Editing a minibinder against a Mur ligase domain

A lone phenylalanine, on a loop just past a helix, is the only aromatic residue at this site on a Mur ligase central domain-containing protein from an unclassified Methanomethylophilus. Here a 65-residue minibinder is edited against that site, each design building on the running best. All structures and outcomes come from computation, and none has been measured.

Target sequence: MTPEERKELDLKWLAGLQMHGIKLGLENITELLRKLGNPQRTYPCIHVAGSDGKGSTCEIIASVLEKSGFRVGLYTSPEVLDFRERIAVNGEPISEDREARLCGRLKHECDDMAESGRQCTFFEVTTAMAMMHFRDEKVDIAVFEVGMGGRFDATNVVTPLVSVISNISLEHTEYLGDTIEKIASRRPA

Starting binder: MKDDDDEELAELLASLFSEAGEGDSEEAKEALEELKSYSEEEKETLNEMLNHPEFKEFVKKFKNR

Folding the sequences together gives this model.
Amino acid sequence: MTPEERKELDLKWLAGLQMHGIKLGLENITELLRKLGNPQRTYPCIHVAGSDGKGSTCEIIASVLEKSGFRVGLYTSPEVLDFRERIAVNGEPISEDREARLCGRLKHECDDMAESGRQCTFFEVTTAMAMMHFRDEKVDIAVFEVGMGGRFDATNVVTPLVSVISNISLEHTEYLGDTIEKIASRRPA
Amino acid sequence: MKDDDDEELAELLASLFSEAGEGDSEEAKEALEELKSYSEEEKETLNEMLNHPEFKEFVKKFKNR
């Protein structure tokens, strides 16, 4: 199998995880990261919770840190068409070659876990990929956009340096007011 | 945020750029000018981070690296 053929197969595997559905819990991501040498423990991070439609607040925080001289990892929710834009260091998305290489490593560990009945989800794998990439890029700090899943979001596998809450739009807050209050009262988990 | 709050946030950003050690004055000026275009929500979240004791301690350690 050529390197190009293996890259295509690994990326196809990753895309296929979206068809397996979603389940909450930190057990799978914790085990996966342990097998990868706990890359998330090699740098501090900031969690940004709240509205997640654009990730603009996370991008602003990352931009401010970058302009201050930090090497900054940024992991955002997939509101964009290009998956690689979810994972960036100082504004540079993860390259196709890096994505494929990390994907191959992740597939190996996920297959091993599946043999013992632990099926990793798309979000667990992409979160782990970001954490590996940031370690490999030797970031000074990472910014993670936390989804509305609260303490069971895969990014909660680590305790952040800072956890901040972005406000939700006025229209959105009418429907999510109780959720915002729960998030604020339960952080900084 | 009121104009006074924007001014306070701009001072926090300027302090961050000065303390981090690798930012330069032109990058600081660009960031402060961009502040005018941020939503109130974005400014509030940024302010929360900048005032956080753990974040301030991180910046001090980074400056002394």

At the start, binder helix 1 lies against target Val64, Lys67 and Ser68, and helix 2 forms a salt bridge to Lys67. Helix 3 spans that target helix and the neighbouring strands, while helix 4 covers a hydrophobic patch that includes the target's phenylalanine, Phe70.

Design 1. Problem: With Phe17Met/Phe58Leu, predicted binding falls below that of the start: true or false? Solution: False; it is about the same. On helix 1, Met17 keeps target Lys67 and trades Ser68 for Val64. On helix 4, the smaller Leu58 holds target Pro44 and Ile141 but releases Phe70 and Leu161. Binder Leu46 also leaves target Val64. The contacts do not explain why these losses cost so little. The start remains the running best.

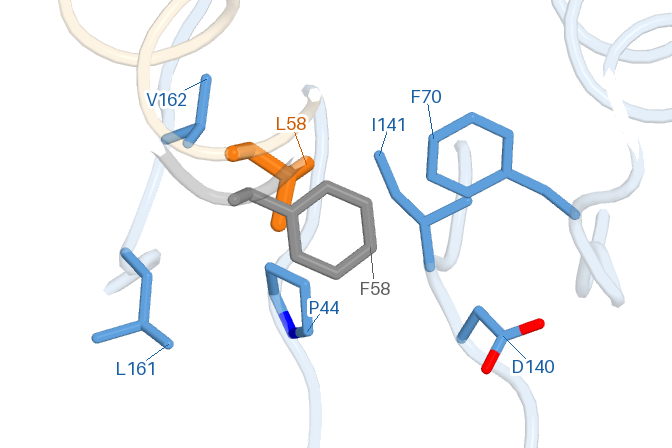
Phe58Leu near target Pro44, Phe70, Ile141 and Leu161, with the old side chain gray, the new one orange and target residues blue. Only one of the repeated predictions is pictured each time, with dashes for its possible hydrogen bonds; the text goes by what most predictions agree on, which may be fewer bonds.

Design 2. Problem: How would you characterise the effect of Glu41Gln/Glu54Asp? Solution: Favourable: predicted binding improves. On helix 3, Gln41 keeps the contact with target Asn167 and adds a hydrogen bond to its backbone; an amide can donate such bonds, which a carboxylate cannot. On helix 4, the shorter Asp54 still rests against target Leu161. Neither edit can take the credit alone, and both carry forward.

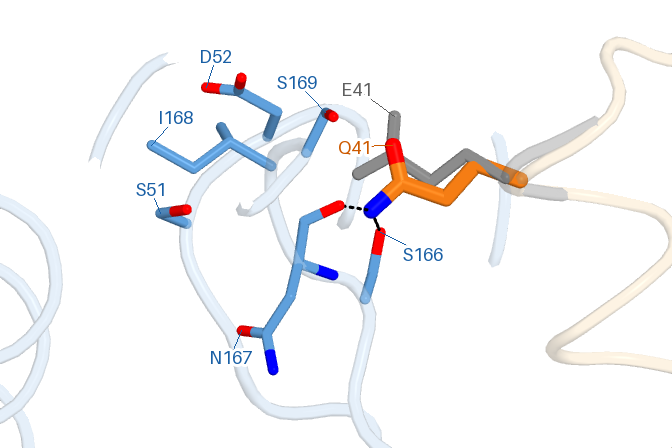
Glu41Gln beside target Asp52, Ser166, Asn167 and Ile168.

Design 3. Problem: Does Leu16Ile/Phe62Met help, hurt or do neither? Solution: It hurts predicted binding. Leu16 on helix 1 sits against target Ser68, which Ile16 only grazes. On helix 4, Met62 keeps target Phe70 and Asp140 but lacks the ring's contact with Gly69. Looser packing at either position could be responsible, and both edits are dropped.

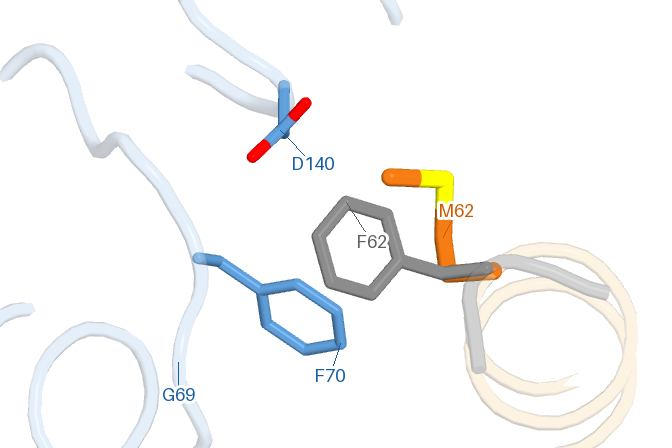
Phe62Met beside target Gly69, Phe70 and Asp140.

Design 4. Problem: Is Lys63Phe harmful or helpful? Solution: Helpful, according to the prediction. Lys63 on helix 4 has no lasting partner, whereas Phe63 settles against target Phe70, probably burying more of that hydrophobic ring. Elsewhere, binder Ala20 meets target Ser68, binder Glu27 meets target Lys67, and binder Gln41 hydrogen-bonds to the backbone of target Asp52. Binder Phe62 leaves target Gly69, and binder Arg65 loses a salt bridge to target Asp140. The edit joins the running best.

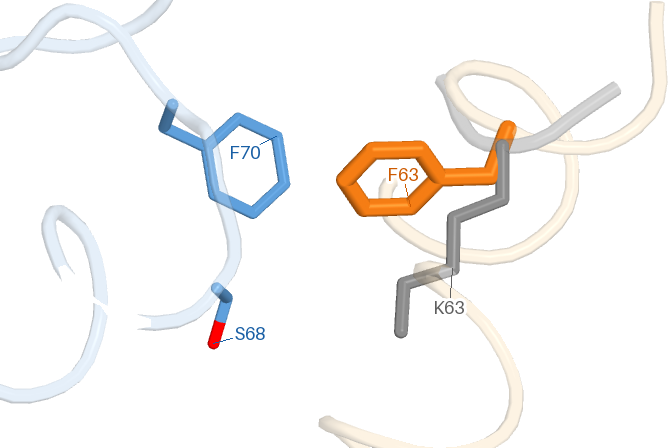
Lys63Phe beside target Ser68 and Phe70.

Design 5. Problem: What's the verdict on Glu40Asn/Thr45Gly? Solution: Neutral, with predicted binding about unchanged. On helix 3, Thr45 touches target Thr57, Val164 and Ser166, while Gly45 only skims Thr57, Ile61 and Val164. Position 40, previously unengaged, brushes target Arg186. Binder Glu42 gains packing against target Ser56, and binder Phe55 loses target Ile46. Thr45 may contribute little, or the changes may offset each other. Neither edit is kept.

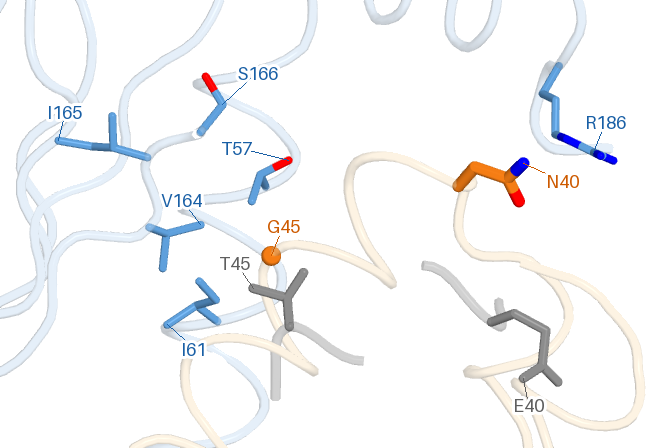
Thr45Gly and Glu40Asn with target Thr57, Ile61, Val164 and Arg186.

Design 6. Problem: Would the Leu46Ile/Phe63Ile design bind more weakly than the running best, or more strongly? Solution: Far more weakly, the prediction says. Beforehand, Leu46 on helix 3 meets target Val64, and Phe63 meets target Phe70. The edited binder cannot be placed reliably, so its contacts are unknown. Isoleucine branches close to the backbone and may fit either helical position poorly. Both edits are discarded.

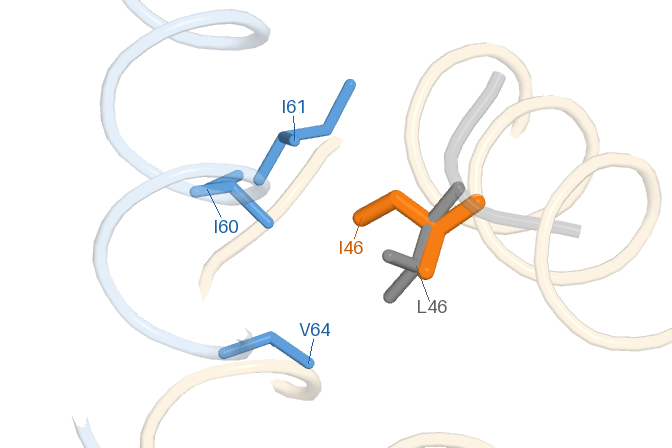
Leu46Ile, overlaid on the earlier pose, near target Ile60, Ile61 and Val64.

Design 7. Problem: With Glu30Trp/Met49Val, predicted binding falls below that of the running best: true or false? Solution: True, by a wide margin. On helix 3, the shorter Val49 keeps target Ile46 but swaps Ile61 for Val164. On helix 2, Trp30 leans on target Lys67, which Glu30 hardly reaches, and that lysine loses its packing with binder Glu27 and its salt bridge with binder Glu34. Binder Phe55 also leaves target Ile46. Either the broken charge pair or shallower packing could be to blame, and neither edit stays.

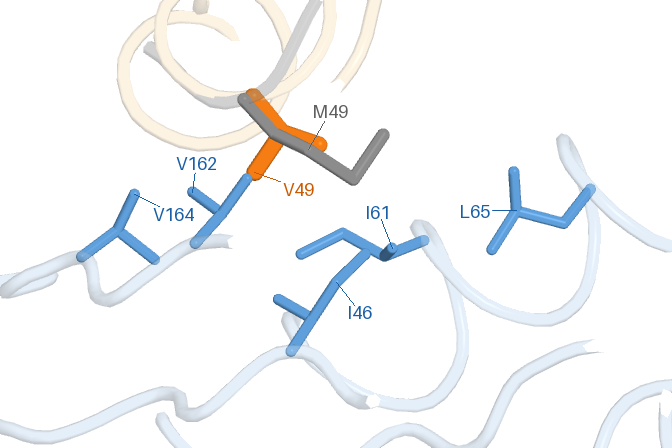
Met49Val among target Ile46, Ile61, Leu65 and Val164.

Design 8. Problem: How would you characterise Glu42Lys/Glu44Asp? Solution: Strongly unfavourable: modelled binding suffers badly. On helix 3, Glu42 hydrogen-bonds to target Ser56 and lies against Ile60, while Glu44 has no stable contact. No trustworthy arrangement emerges after the edits. Lysine reverses the charge and cannot accept a hydrogen bond, making position 42 the likelier cause, though it is not isolated. The running best stands.

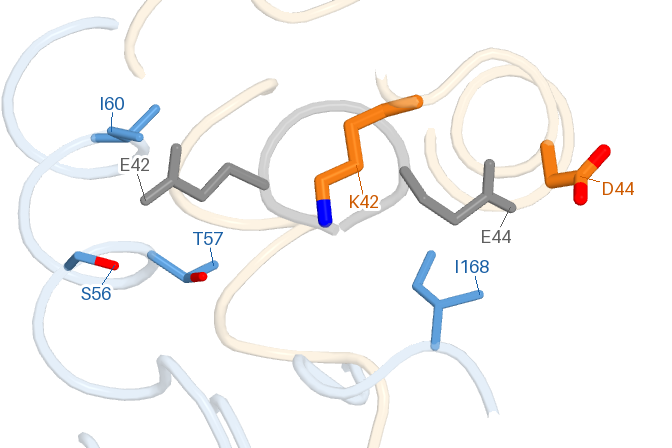
Glu42Lys and Glu44Asp, overlaid on the earlier pose, near target Ser56, Thr57, Ile60 and Ile168.

Design 9. Problem: How does Glu44Leu/Phe62Gly rate: helps, hurts or neutral? Solution: It hurts greatly in the prediction, leaving the binder's placement uncertain. Glu44 has no steady contact to lose, but Phe62 covers target Phe70 and Asp140. Glycine removes that ring and may also loosen helix 4, although Leu44 could share the blame. Both edits are dropped.

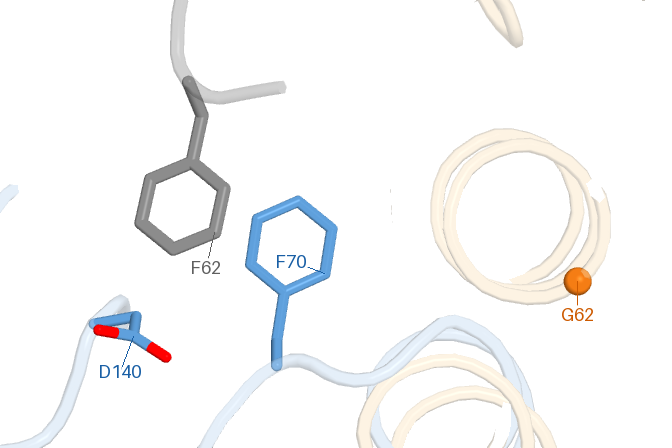
Phe62Gly, overlaid on the earlier pose, beside target Phe70 and Asp140.

Design 10. Problem: Is Glu48Gln harmful or helpful? Solution: Neither, as modelled. Gln48 on helix 3 keeps the contact with target Val164 and adds a hydrogen bond to the backbone of Ile165. That bond may merely replace one with water, which would bring little net gain. Glu48 stays.

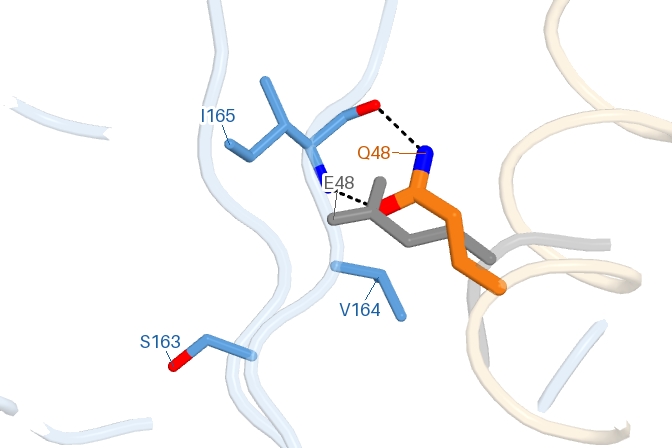
Glu48Gln alongside target Ser163, Val164 and Ile165.

Design 11. Problem: What's the verdict on Phe58Ile? Solution: Unfavourable, with much weaker predicted binding. Phe58 nestles among target Pro44, Phe70, Ile141 and Leu161, and with isoleucine the binder finds no dependable position. Since leucine is tolerated in design 1, albeit in a different background, isoleucine's branched shape may matter as well as the missing ring. Phe58 stays.

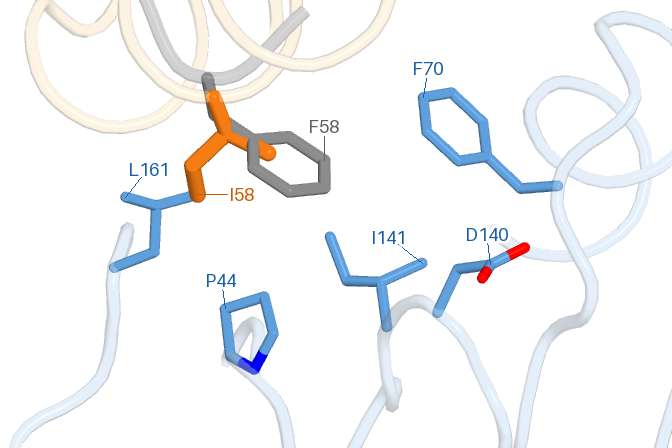
Phe58Ile, overlaid on the earlier pose, among target Pro44, Phe70, Ile141 and Leu161.

Design 12. Problem: Would Met49Phe/Phe58Leu make binding weaker or stronger? Solution: Far weaker, as computed. Phe49 keeps target Ile46 and Ile61 and adds Leu65, Val162 and Val164, while Leu58 retains only target Pro44 and Leu161. Binder Phe62 regains target Gly69, but binder Glu27, Gln41 and Glu48 lose their holds on target Lys67, Asp52 and Val164, respectively. The larger ring may shift the binder while Leu58 underfills its patch. Neither edit is kept.

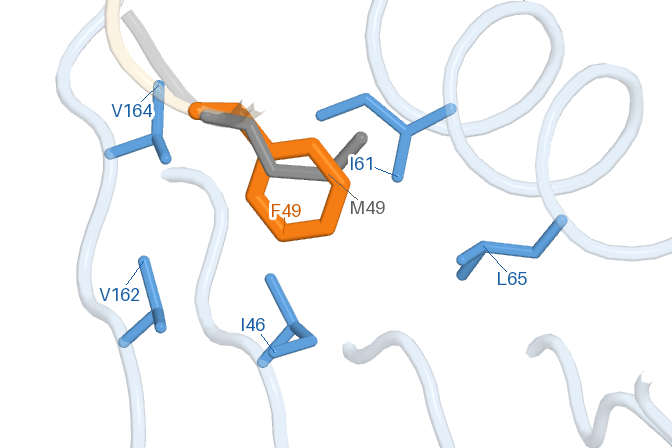
Met49Phe near target Ile46, Ile61, Leu65, Val162 and Val164, with the old binder overlaid on the new pose.

Design 13. Problem: With Glu42Phe, the binder is expected to bind less well than the running best: true or false? Solution: True, much less well. No reliable complex is predicted, so the new contacts are unknown. A phenyl ring cannot replace the hydrogen bond from Glu42 to target Ser56, and may be too bulky beside Ile60. Together with design 8, this suggests a preference for a hydrogen-bond acceptor here. Glu42 stays.

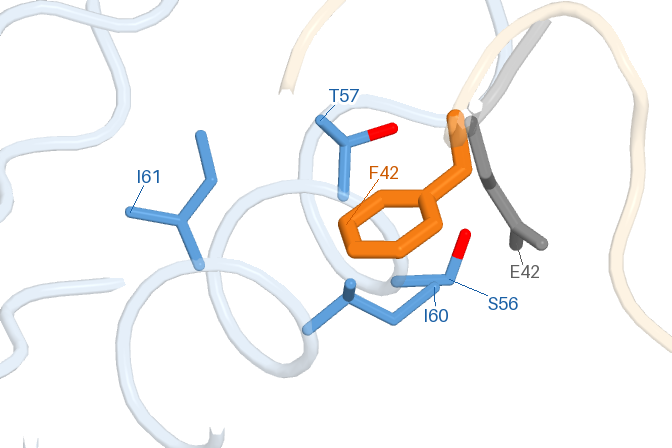
Glu42Phe, overlaid on the earlier pose, near target Ser56, Thr57 and Ile60.

Design 14. Problem: How would you characterise Gln41Glu? Solution: Neutral: computed binding is essentially unaltered. Gln41 bonds to the backbone of target Asp52 and touches Ser166 and Ile168, whereas Glu41 rests on target Asn167. This reverses half of design 2 at little cost, so that earlier gain may owe something to Asp54, or Gln41 may matter less once Phe63 is present. The running best keeps Gln41.

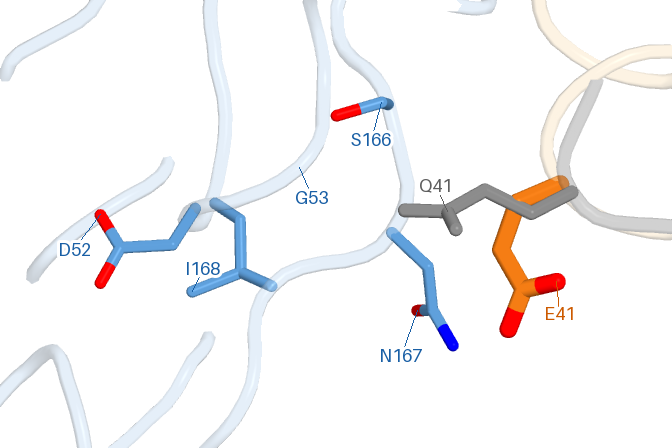
Gln41Glu beside target Asp52, Ser166, Asn167 and Ile168.

Design 15. Problem: Does Glu44Met/Leu46Ile help, hurt or do neither? Solution: It hurts predicted binding severely. Glu44 has no regular partner and Leu46 meets target Val64, but the edited complex is too uncertain to read. Leu46Ile also appears in design 6, which casts suspicion on it. However, every design that edits position 44 also fares badly, and neither position is tested alone. Both edits are discarded.

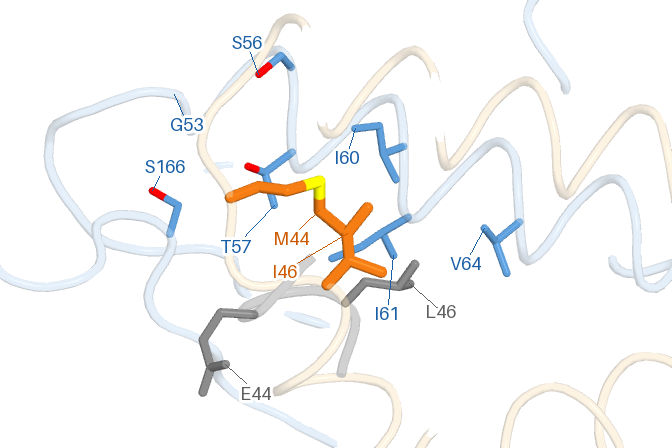
Glu44Met and Leu46Ile, overlaid on the earlier pose, near target Thr57, Ile60, Val64 and Ser166.

Design 16. Problem: Is Glu30Trp/Phe58Leu harmful or helpful? Solution: Very harmful, by the prediction. Leu58 gives up target Phe70 and Ile141. As in design 7, Trp30 presses on target Lys67, binder Glu34 loses its salt bridge there, and binder Phe55 leaves target Ile46. This time binder Glu27 turns its packing on Lys67 into a salt bridge, and binder Phe63 reaches target Ser68, yet these gains fall short. The recurring pattern implicates Trp30 without clearing Leu58, and neither is kept.

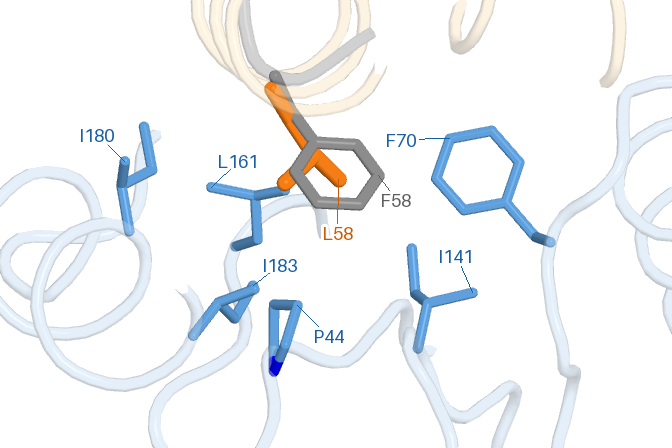
Phe58Leu near target Pro44, Phe70, Ile141 and Leu161, with the old binder overlaid on the new pose.

Design 17. Problem: What's the verdict on Gln41Gly/Glu48Ile? Solution: Unfavourable, with weaker predicted binding. Gly41 loses the hydrogen bond to target Asp52 and the packing on Ser166 and Ile168, while Ile48 still touches target Val164. Glutamate at 41 does without those contacts too, so glycine's flexibility or isoleucine's fit in helix 3 may be the better explanation. Both edits are dropped.

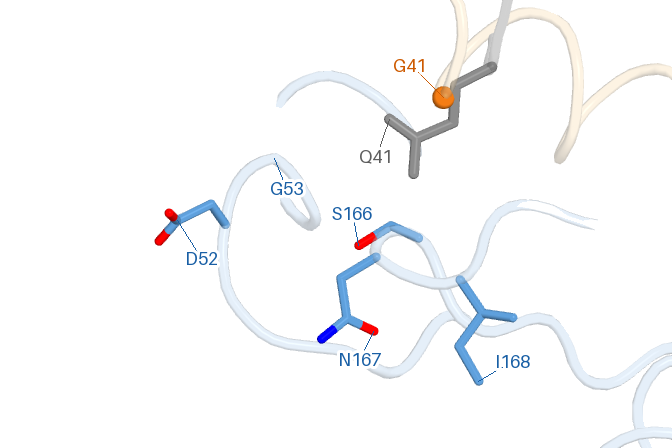
Gln41Gly beside target Asp52, Ser166 and Ile168.

The overall best is design 4, carrying Glu41Gln/Glu54Asp/Lys63Phe. It is predicted to bind far better than the start, and its interface is modelled with confidence.

Final binder: MKDDDDEELAELLASLFSEAGEGDSEEAKEALEELKSYSEQEKETLNEMLNHPDFKEFVKKFFNR

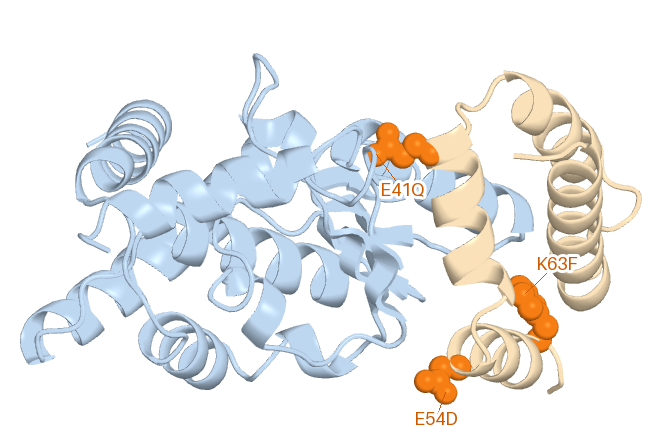
The final complex, with the target pale blue, the binder pale orange and the side chains of Glu41Gln/Glu54Asp/Lys63Phe as orange spheres.

What does this target want? The predictions favour aromatic cover around target Phe70, supplied by binder Phe58, Phe62 and Phe63, the last being the only gain traced to a single edit. In the hydrophobic middle, they favour keeping binder Leu46 against target Val64 and the flexible binder Met49 against target Ile46 and Ile61, though that evidence comes from paired edits. At the polar margins, they favour an acceptor such as binder Glu42 for target Ser56, and probably an acid, binder Glu34, for target Lys67. Binder positions 41 and 48 take either glutamate or glutamine.

On the binder, the predictions argue most directly against isoleucine at 58 and phenylalanine at 42. Paired edits also counsel against isoleucine at 46, tryptophan at 30, lysine at 42, valine or phenylalanine at 49, and removing the ring at 62. An extra contact or hydrogen bond does not by itself mean better predicted binding.